Mutating a minibinder against an Emcibacter DUF1330 protein

The starting design was a helical minibinder of 63 residues, and it had no reliable resting place on its target, a DUF1330 domain-containing protein from Emcibacter. Every structure and change in binding described here came from computation, and none was observed in an experiment.

The target sequence: MYVFPTDKQIEEFTARDPDLPMLMVNLVRFRENAFYPDGSRFTPCSGQTAFEERYAGPASQIAEAMGARLVIGEAVRQIFVGPEDEKWHRFYLLYYPETRIFLDLLVMPEFLDLSVHRTAGSLDARMIICDGPDVPNGLIKDFRP

The starting binder: MDLSERLRELRRMIDDDDDDDAWKVLASKLLQIVFSEVVLFDGLTDEDREVVEEVAERFRRRR

Predicted complex (target, then binder):
């Protein structure tokens, strides 16, 4: 189960040119029930509600105001090829015209206030960096800004 | 070390470091703090929010 990057993954990321466009591939597996510690100010809910309503909705509005774009988001229907016990609930692509926008987002207090809900709702995750749409492709040029 | 102490340490490192070549080290430490389970569990106090805003402003000016 992986929700956070390792120190090594973070160090590799900081070597990236912040001016490069970046496409973030996201997969998320929700908890059945969101995990907030006892005494939390947040009302109990499902993992899906915590992730999608408390985190992703408001977080995407902040990200888009900074220039990022939610390219597409879909529920996962089936893992057609993979381990038989692999499970994902949500797939989405976020496009950053510049990698620095991702860093700027991660240090915004308004965004950080929402991150507790991502942690509470997520059982497992993948965040996979691609270089974005500088590669010509007629099949995927609709994802170009 | 709790979140507030880590943020204050990062701010001191930024204030003490006049060398722009240290940016990758500071960025790495900032991301490690931001992705800590403690920050992501309880959100920010008003005091920690102010420190985060100061760090973010200085960080953006270097980049």
């Amino acid at each position: 189960m992986y929700v956070f990057p390792t120190d090594k993954q973070i160090e590799e990321f900081t070597a990236r040119d912040p001016d490069l466009p970046m496409l973030m591939v996201n997969l998320v597996r929700f908890r059945e029930n969101a995990f907030y510690p006892d005494g939390s100010r947040f009302t109990p809910c499902s993992g899906q509600t915590a992730f999608e309503e408390r985190y992703a909705g408001p977080a995407s509005q902040i990200a888009e105001a900074m220039g990022a774009r939610l390219v597409i988001g879909e529920a996962v229907r089936q893992i057609f090829v993979g381990p038989e016990d692999e499970k994902w609930h949500r797939f989405y692509l976020l496009y950053y015209p510049e990698t620095r926008i991702f860093l700027d987002l991660l240090v915004m207090p308004e965004f950080l206030d929402l991150s507790v809900h991502r942690t509470a709702g997520s059982l497992d995750a993948r965040m996979i960096i691609c270089d974005g749409p500088d590669v010509p492709n007629g099949l995927i040029k609709d994802f170009r800004p | 070390m709790d979140l507030s102490e880590r943020l204050r340490e990062l701010r001191r490192m930024i204030d003490d470091d006049d060398d722009d070549d240290a940016w990758k080290v500071l960025a790495s430490k900032l991301l490690q703090i931001v992705f800590s389970e403690v920050v992501l569990f309880d959100g920010l106090t008003d005091e920690d929010r102010e420190v985060v805003e100061e760090v973010a402003e200085r960080f953006r000016r270097r980049r």

Each mutant was built on the best design so far, the incumbent, and judged against it.

1. Methionine in place of Ala27 and phenylalanine in place of Leu40, both in the binder's second helix, greatly strengthened predicted binding. The binder now had a definite position, with Met27 lying against the target's Thr14, Leu103 and Val107, and Phe40 against its Phe4 and Thr119. Larger hydrophobic side chains at these well-separated points plausibly anchored the helix, though their shares could not be told apart. This mutant became the incumbent.

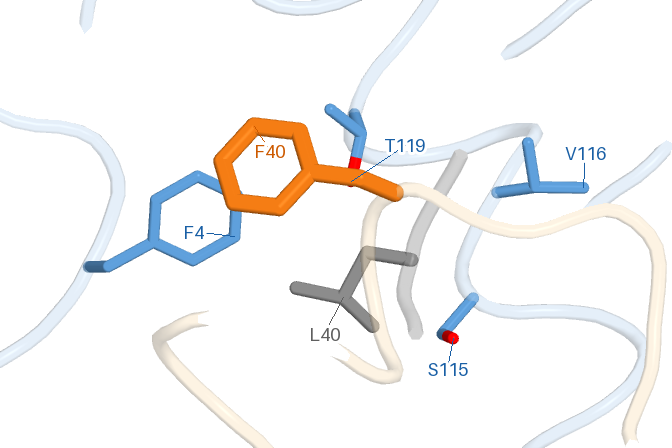
Phenylalanine in place of Leu40 beside target Phe4, Ser115, Val116 and Thr119, with the old side chain gray, the new one orange and the target's residues blue. In every panel, a dashed line is a polar contact in that particular model; a bond that most other predictions lack is treated as absent in the text.

2. Swapped into the incumbent, glutamine in place of loop residue Phe41 and tyrosines in place of third-helix Val52 and Phe59 impaired modelled binding. Gln41 only grazed target Val116, as the phenylalanine had. Tyr52 kept valine's contact with target Val107, reached Leu112 and hydrogen-bonded to the Leu106 backbone. Tyr59 stayed on target Leu103, adding Val107 and hydrogen bonds to Asp104 and the Arg100 backbone. Binder Arg49 left target Pro109, but the largely richer contacts did not explain the decline.

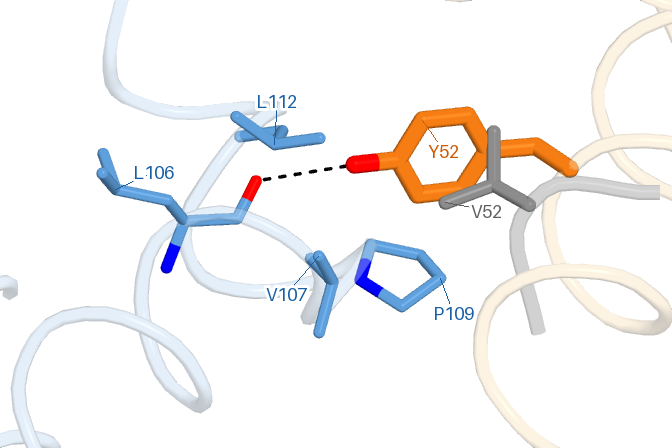
Tyrosine in place of Val52, with target Leu106, Val107, Pro109 and Leu112.

3. The predicted verdict on leucine in place of Phe35, tyrosine in place of Phe41 and leucine in place of Ala56 was sharply reduced binding. The binder could no longer be placed with confidence. Phe35, in the second helix, had nestled among the target's Phe4, Pro5, Ile10 and Leu106, while Ala56 had met Val107. Leucine may have underfilled the first site or crowded the second.

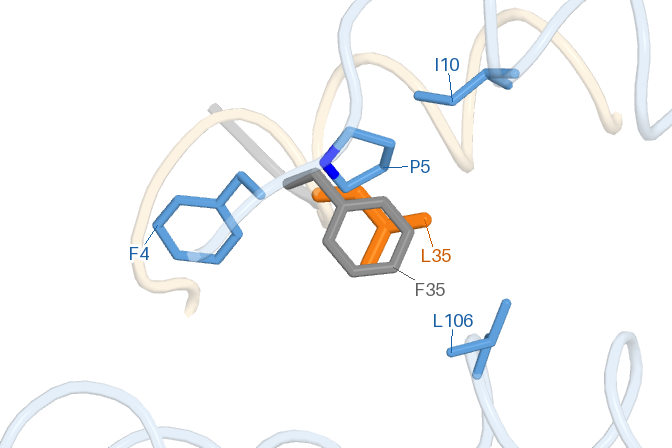
Leucine in place of Phe35, with target Phe4, Pro5, Ile10 and Leu106.

4. Lysine in place of Glu53 and valine in place of Phe59 rendered the binder less sticky toward the target in the model. Lys53 scarcely reached target Pro109, where glutamate had rested, and Val59, probably too short, lost the ring's contact with Leu103. The second helix loosened too, with Val38 leaving target Leu112 and Val39 leaving Phe4 and Ser115.

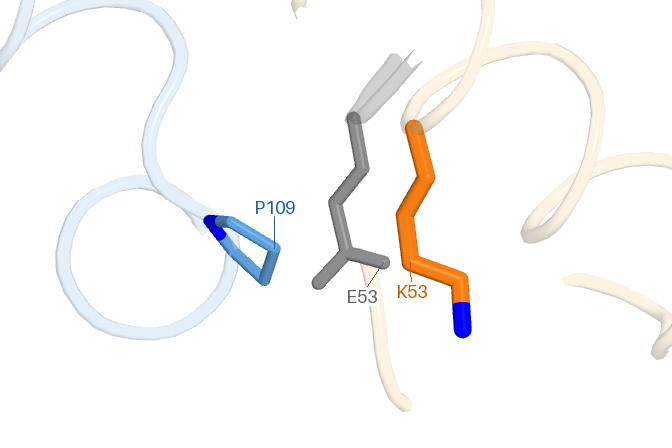
Lysine in place of Glu53, with target Pro109.

5. Tyrosine in place of Val52 and phenylalanine in place of Arg60 weakened computed binding. Tyr52 spread from target Val107 onto Pro109 and Leu112 and hydrogen-bonded to the Val107 backbone. Phe60 kept arginine's contact with target Asp104 and added Val107 and Met108. Binder Phe41 gained contacts too, but Met27 lost target Val107 and Val39 lost Phe4 and Ser115. The third helix may have gained at the expense of the second.

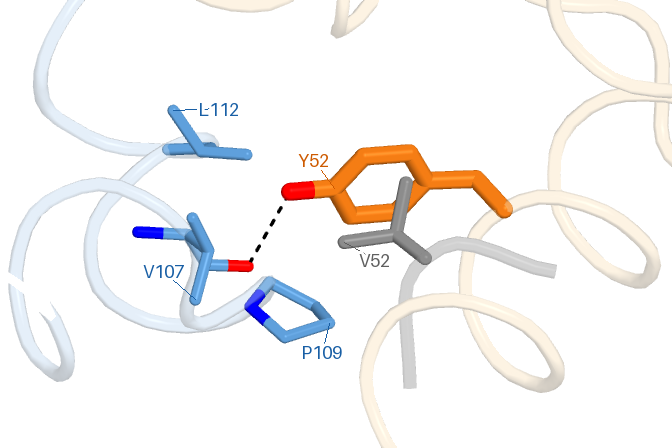
Tyrosine in place of Val52, with target Val107, Pro109 and Leu112.

6. Brought into the incumbent, tyrosine in place of Val34 and alanine in place of Arg49 severely impaired predicted binding. No dependable arrangement remained. Val34 had sat against target Leu112, where a ring may have been too bulky. Arg49 had touched target Pro109 and formed a salt bridge with Asp113, which alanine cannot do. Either mutation could have been responsible.

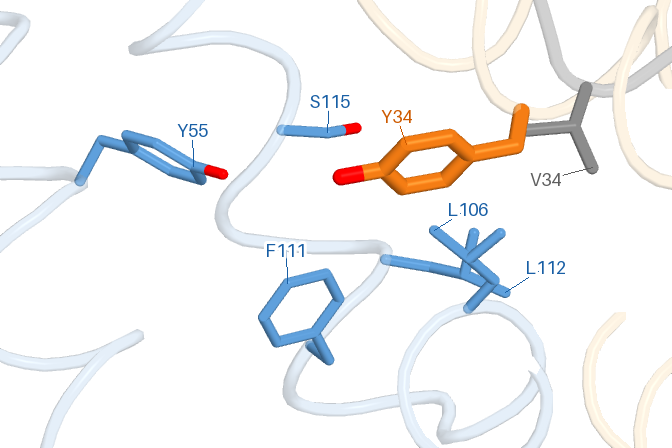
Tyrosine in place of Val34, with target Tyr55, Leu106, Phe111, Leu112 and Ser115.

7. For tryptophan in place of loop residue Asp42 and tyrosine in place of Arg49, the model's verdict was reduced binding. Trp42 covered the target's Pro37, Ser40, Phe42 and Val116 but gave up aspartate's salt bridge to target Arg41. Tyr49 turned the salt bridge with target Asp113 into a hydrogen bond. Binder Phe40 gained neighbours, while Leu30, Val38 and Val39 shed hydrophobic contacts. The new aromatic surface apparently did not repay these losses.

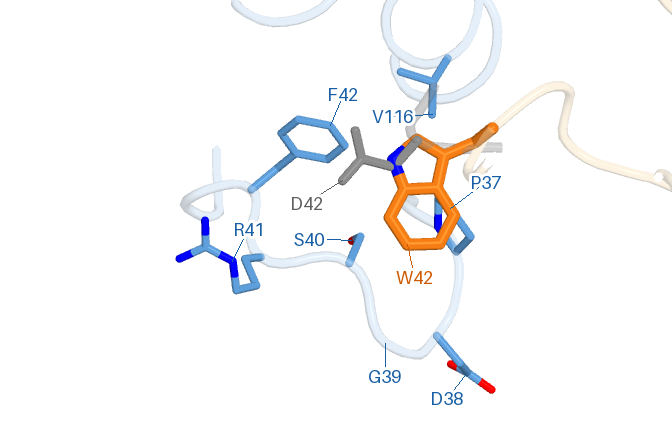
Tryptophan in place of Asp42, with target Pro37, Ser40, Arg41, Phe42 and Val116.

8. Glutamine in place of Phe41 and tyrosine in place of Phe59 made the binder stickier in the prediction. The contacts offered little explanation: position 41 still skimmed target Val116, position 59 still met Leu103, and binder Met27 lost Leu103. Perhaps polar groups suited these partly exposed sites. This was the second mutant without Tyr52, so that tyrosine had been the liability there. Gln41 and Tyr59 joined the incumbent.

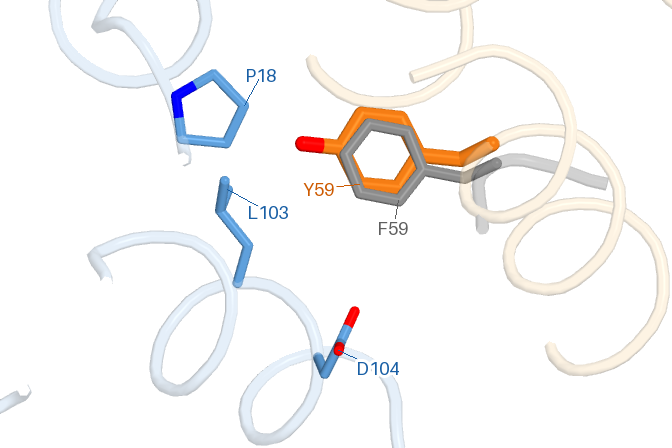
Tyrosine in place of Phe59, with target Pro18, Leu103 and Asp104.

9. Leucine in place of Gln41, tyrosine in place of Arg49 and lysine in place of Glu53 left predicted binding essentially unchanged. Leu41 remained marginal at target Val116, and Lys53 lost touch with Pro109. Tyr49 kept target Pro109, added Leu112 and hydrogen-bonded to Asp113, so the salt bridge there seemed replaceable. Gains and losses may have cancelled, and the incumbent stayed.

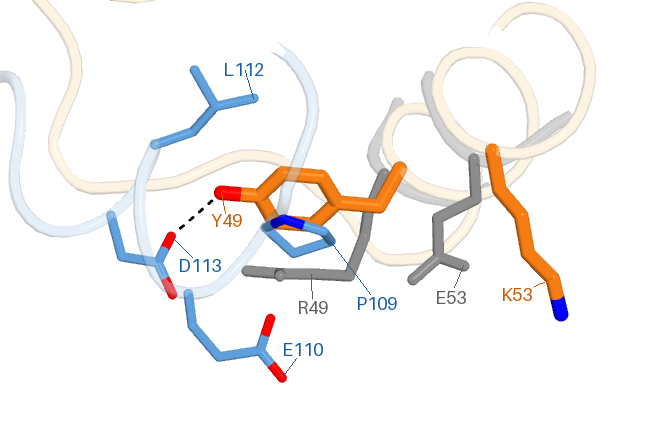
Tyrosine in place of Arg49 and lysine in place of Glu53, with target Pro109, Glu110, Leu112 and Asp113.

10. Introduced into the incumbent, isoleucine in place of Val34 and tyrosine in place of Val52 impaired computed binding. Position 34 switched from target Leu112 to Leu106, while Tyr52 took up Leu112 and bonded to the Leu106 backbone. Binder Met27 and Leu30 both left target Val107, and Leu31 traded Leu106 for Phe13 and Leu103. The two larger side chains may have nudged the second helix out of its seat.

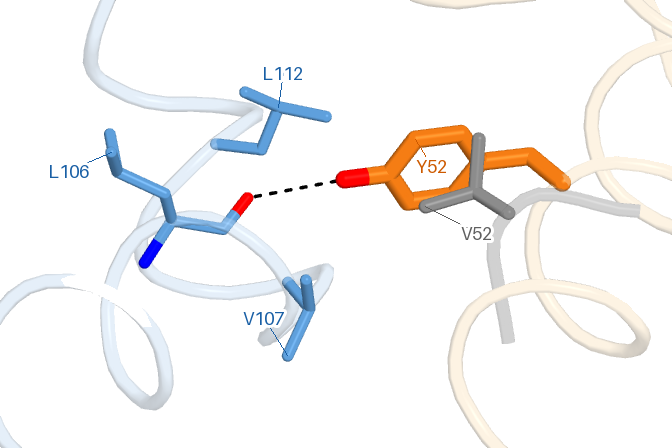
Tyrosine in place of Val52, with target Leu106, Val107 and Leu112.

11. The computed verdict on methionine in place of Val52 and proline in place of Glu53 was much reduced binding. Met52 extended from target Val107 to Pro109 and Leu112, but Pro53 lost glutamate's contact with Pro109. Binder Met27 moved from target Val107 to Thr14 and Leu103. Proline lacks the backbone hydrogen that a helix needs, so distortion of the third helix was a plausible cause.

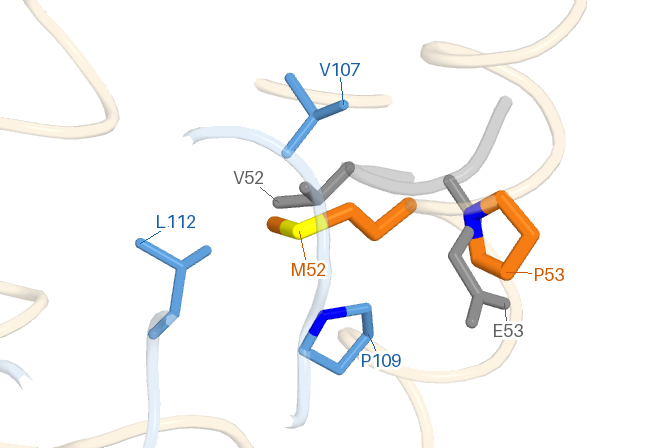
Methionine in place of Val52 and proline in place of Glu53, with target Val107, Pro109 and Leu112.

12. With glutamate in place of Val52 and tryptophan in place of Glu53, the modelled binder was far less sticky. Its position on the target became uncertain. Valine had faced hydrophobic target Val107, where burying a carboxylate would probably be costly, although a bulky tryptophan beside Pro109 could also have interfered.

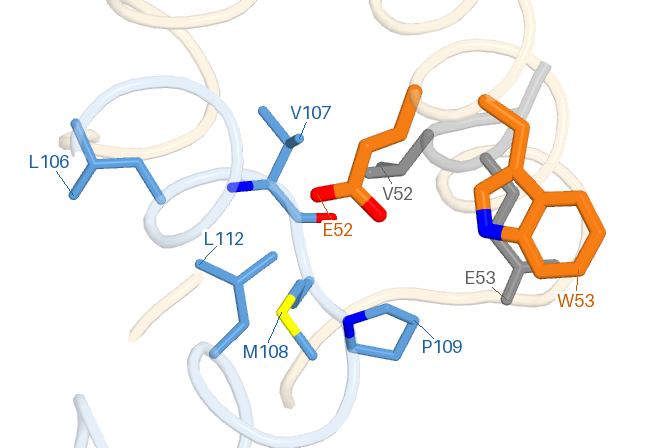
Glutamate in place of Val52 and tryptophan in place of Glu53, with target Leu106, Val107, Met108, Pro109 and Leu112.

13. Alanine in place of Phe35, isoleucine in place of Phe40 and glutamine in place of Glu53 greatly weakened predicted binding. Gln53 preserved the contact with target Pro109, but Ala35 retained only Pro5, and Ile40 abandoned Phe4 and Thr119 to brush Pro37. Binder Val39 also lost its backbone hydrogen bond to target Thr119. Removing both rings from around target Phe4 was the likeliest cause.

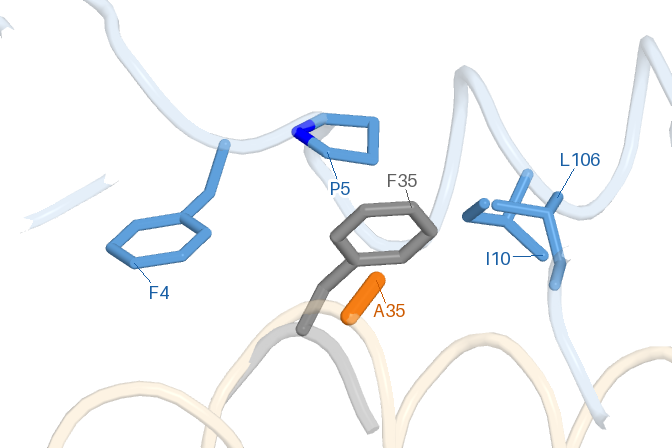
Alanine in place of Phe35, with target Phe4, Pro5, Ile10 and Leu106.

14. Swapped into the incumbent, leucine in place of Val39 and tryptophan in place of Gln41 heavily impaired modelled binding. Val39 had touched the target's Phe4 and Ser115 and hydrogen-bonded through its backbone to Thr119, whereas Leu39 met Leu112 instead. Trp41 moved onto target Pro109 and Leu112. Binder Phe40 lost target Phe4, and Asp42 came near the like-charged target Asp113. The added bulk seemed to have displaced this end of the helix.

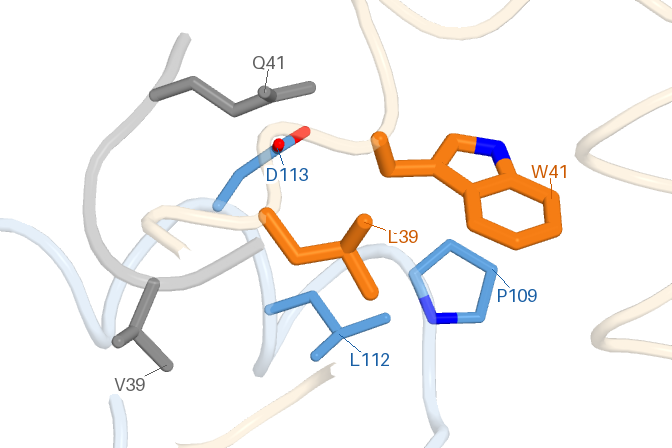
Leucine in place of Val39 and tryptophan in place of Gln41, with target Pro109, Leu112 and Asp113 and the old binder laid onto the new pose.

15. The predicted verdict on arginine in place of Phe35, glutamate in place of Gln41 and glycine in place of Leu44 was greatly reduced binding. The model found no settled placement. The two loop residues had made only glancing contacts, so suspicion fell mainly on Arg35, which put a charge where phenylalanine had met the target's hydrophobic Phe4, Pro5, Ile10 and Leu106.

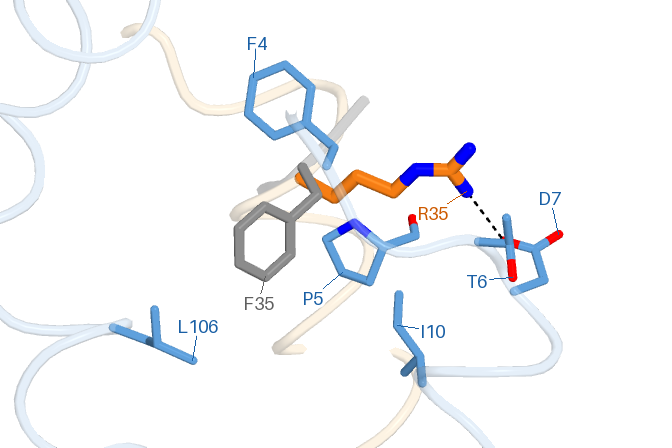
Arginine in place of Phe35, with target Phe4, Pro5, Thr6, Asp7, Ile10 and Leu106.

16. Leucine in place of Met27, tyrosine in place of Val52 and phenylalanine in place of Arg60 rendered the binder stickier by the model's account. Leu27 lay on target Thr14 and Leu103, where methionine had been on Val107. Tyr52 covered target Val107, Pro109 and Leu112 and bonded to the Val107 backbone. Phe60 settled against target Asp104, which arginine had only skimmed, and Met108. Binder Tyr59 gained a hydrogen bond to target Asp104, while Ala56 left Val107. Tyr52 and Phe60 had fared worse in the fifth mutant, so their value apparently depended on Leu27, on the inherited Gln41 and Tyr59, or on both. All three mutations were kept.

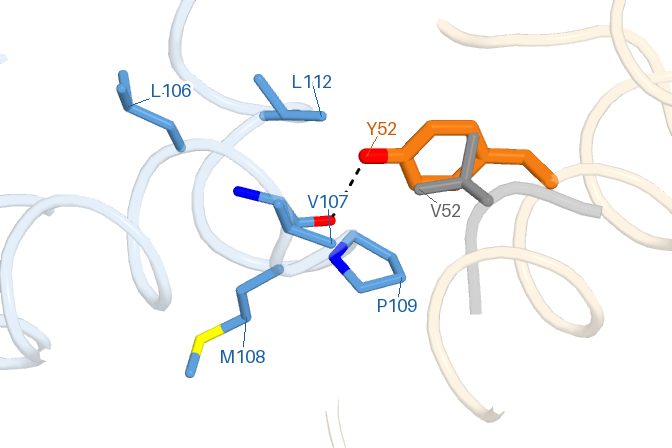
Tyrosine in place of Val52, with target Leu106, Val107, Met108, Pro109 and Leu112.

17. Isoleucine in place of Phe35 and asparagine in place of Phe40 weakened computed binding. Ile35 held the target's Pro5 and Ile10 but lost Phe4 and Leu106, and Asn40 left Phe4 and Thr119 for a faint contact with Pro37. Binder Val38 shifted from target Leu112 to Ser115 and Thr119, suggesting that the helix slid without its rings.

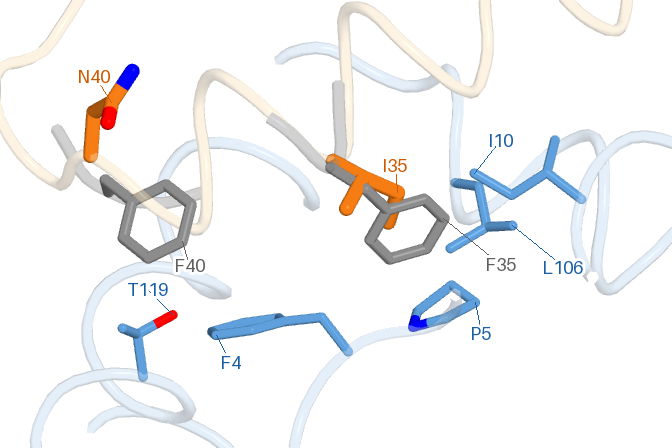
Isoleucine in place of Phe35 and asparagine in place of Phe40, with target Phe4, Pro5, Ile10, Leu106 and Thr119.

The best design overall was the sixteenth mutant, carrying Leu27, Phe40, Gln41, Tyr52, Tyr59 and Phe60. It had a confidently modelled interface and was predicted to bind far better than the start.

Its sequence: MDLSERLRELRRMIDDDDDDDAWKVLLSKLLQIVFSEVVFQDGLTDEDREVYEEVAERYFRRR

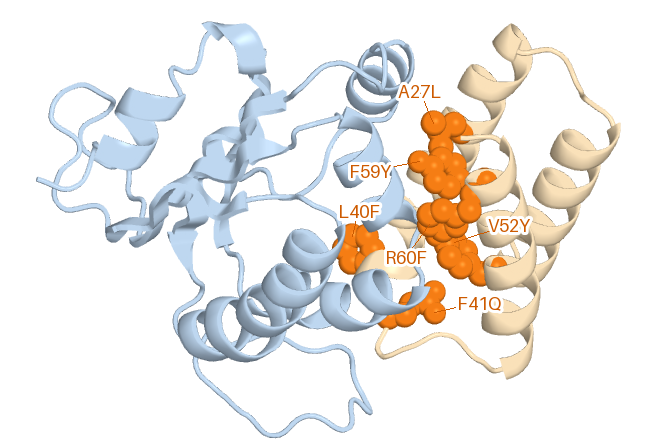
The whole final complex, with the target pale blue, the binder pale orange and the side chains that differ from the start as orange spheres.

What this target wanted, as far as the predictions went, was a hydrophobic second helix. They favored phenylalanine at binder position 35, among the target's Phe4, Pro5, Ile10 and Leu106, and at 40, against Phe4 and Thr119. They also favored leucine or methionine at 27, near target Thr14 and Leu103, and compact valines at 34 and 39. Binder Leu30, Leu31 and Val38 completed that face.

Along the third helix, the predictions favored tyrosines at 52 and 59 and phenylalanine at 60, over the target's stretch from Leu103 to Leu112, though Tyr52 and Phe60 succeeded only in the final combination. Around the edge, glutamine served at binder position 41, and binder Asp42, Arg49 and Arg63 formed salt bridges with target Arg41, Asp113 and Asp104, respectively.

The predictions argued against smaller or charged residues at binder position 35, losing the ring at 40, extra bulk at 34 or 39, a carboxylate at 52 and proline at 53, although each was tried only alongside other mutations. New contacts often failed to help when the second helix lost its own.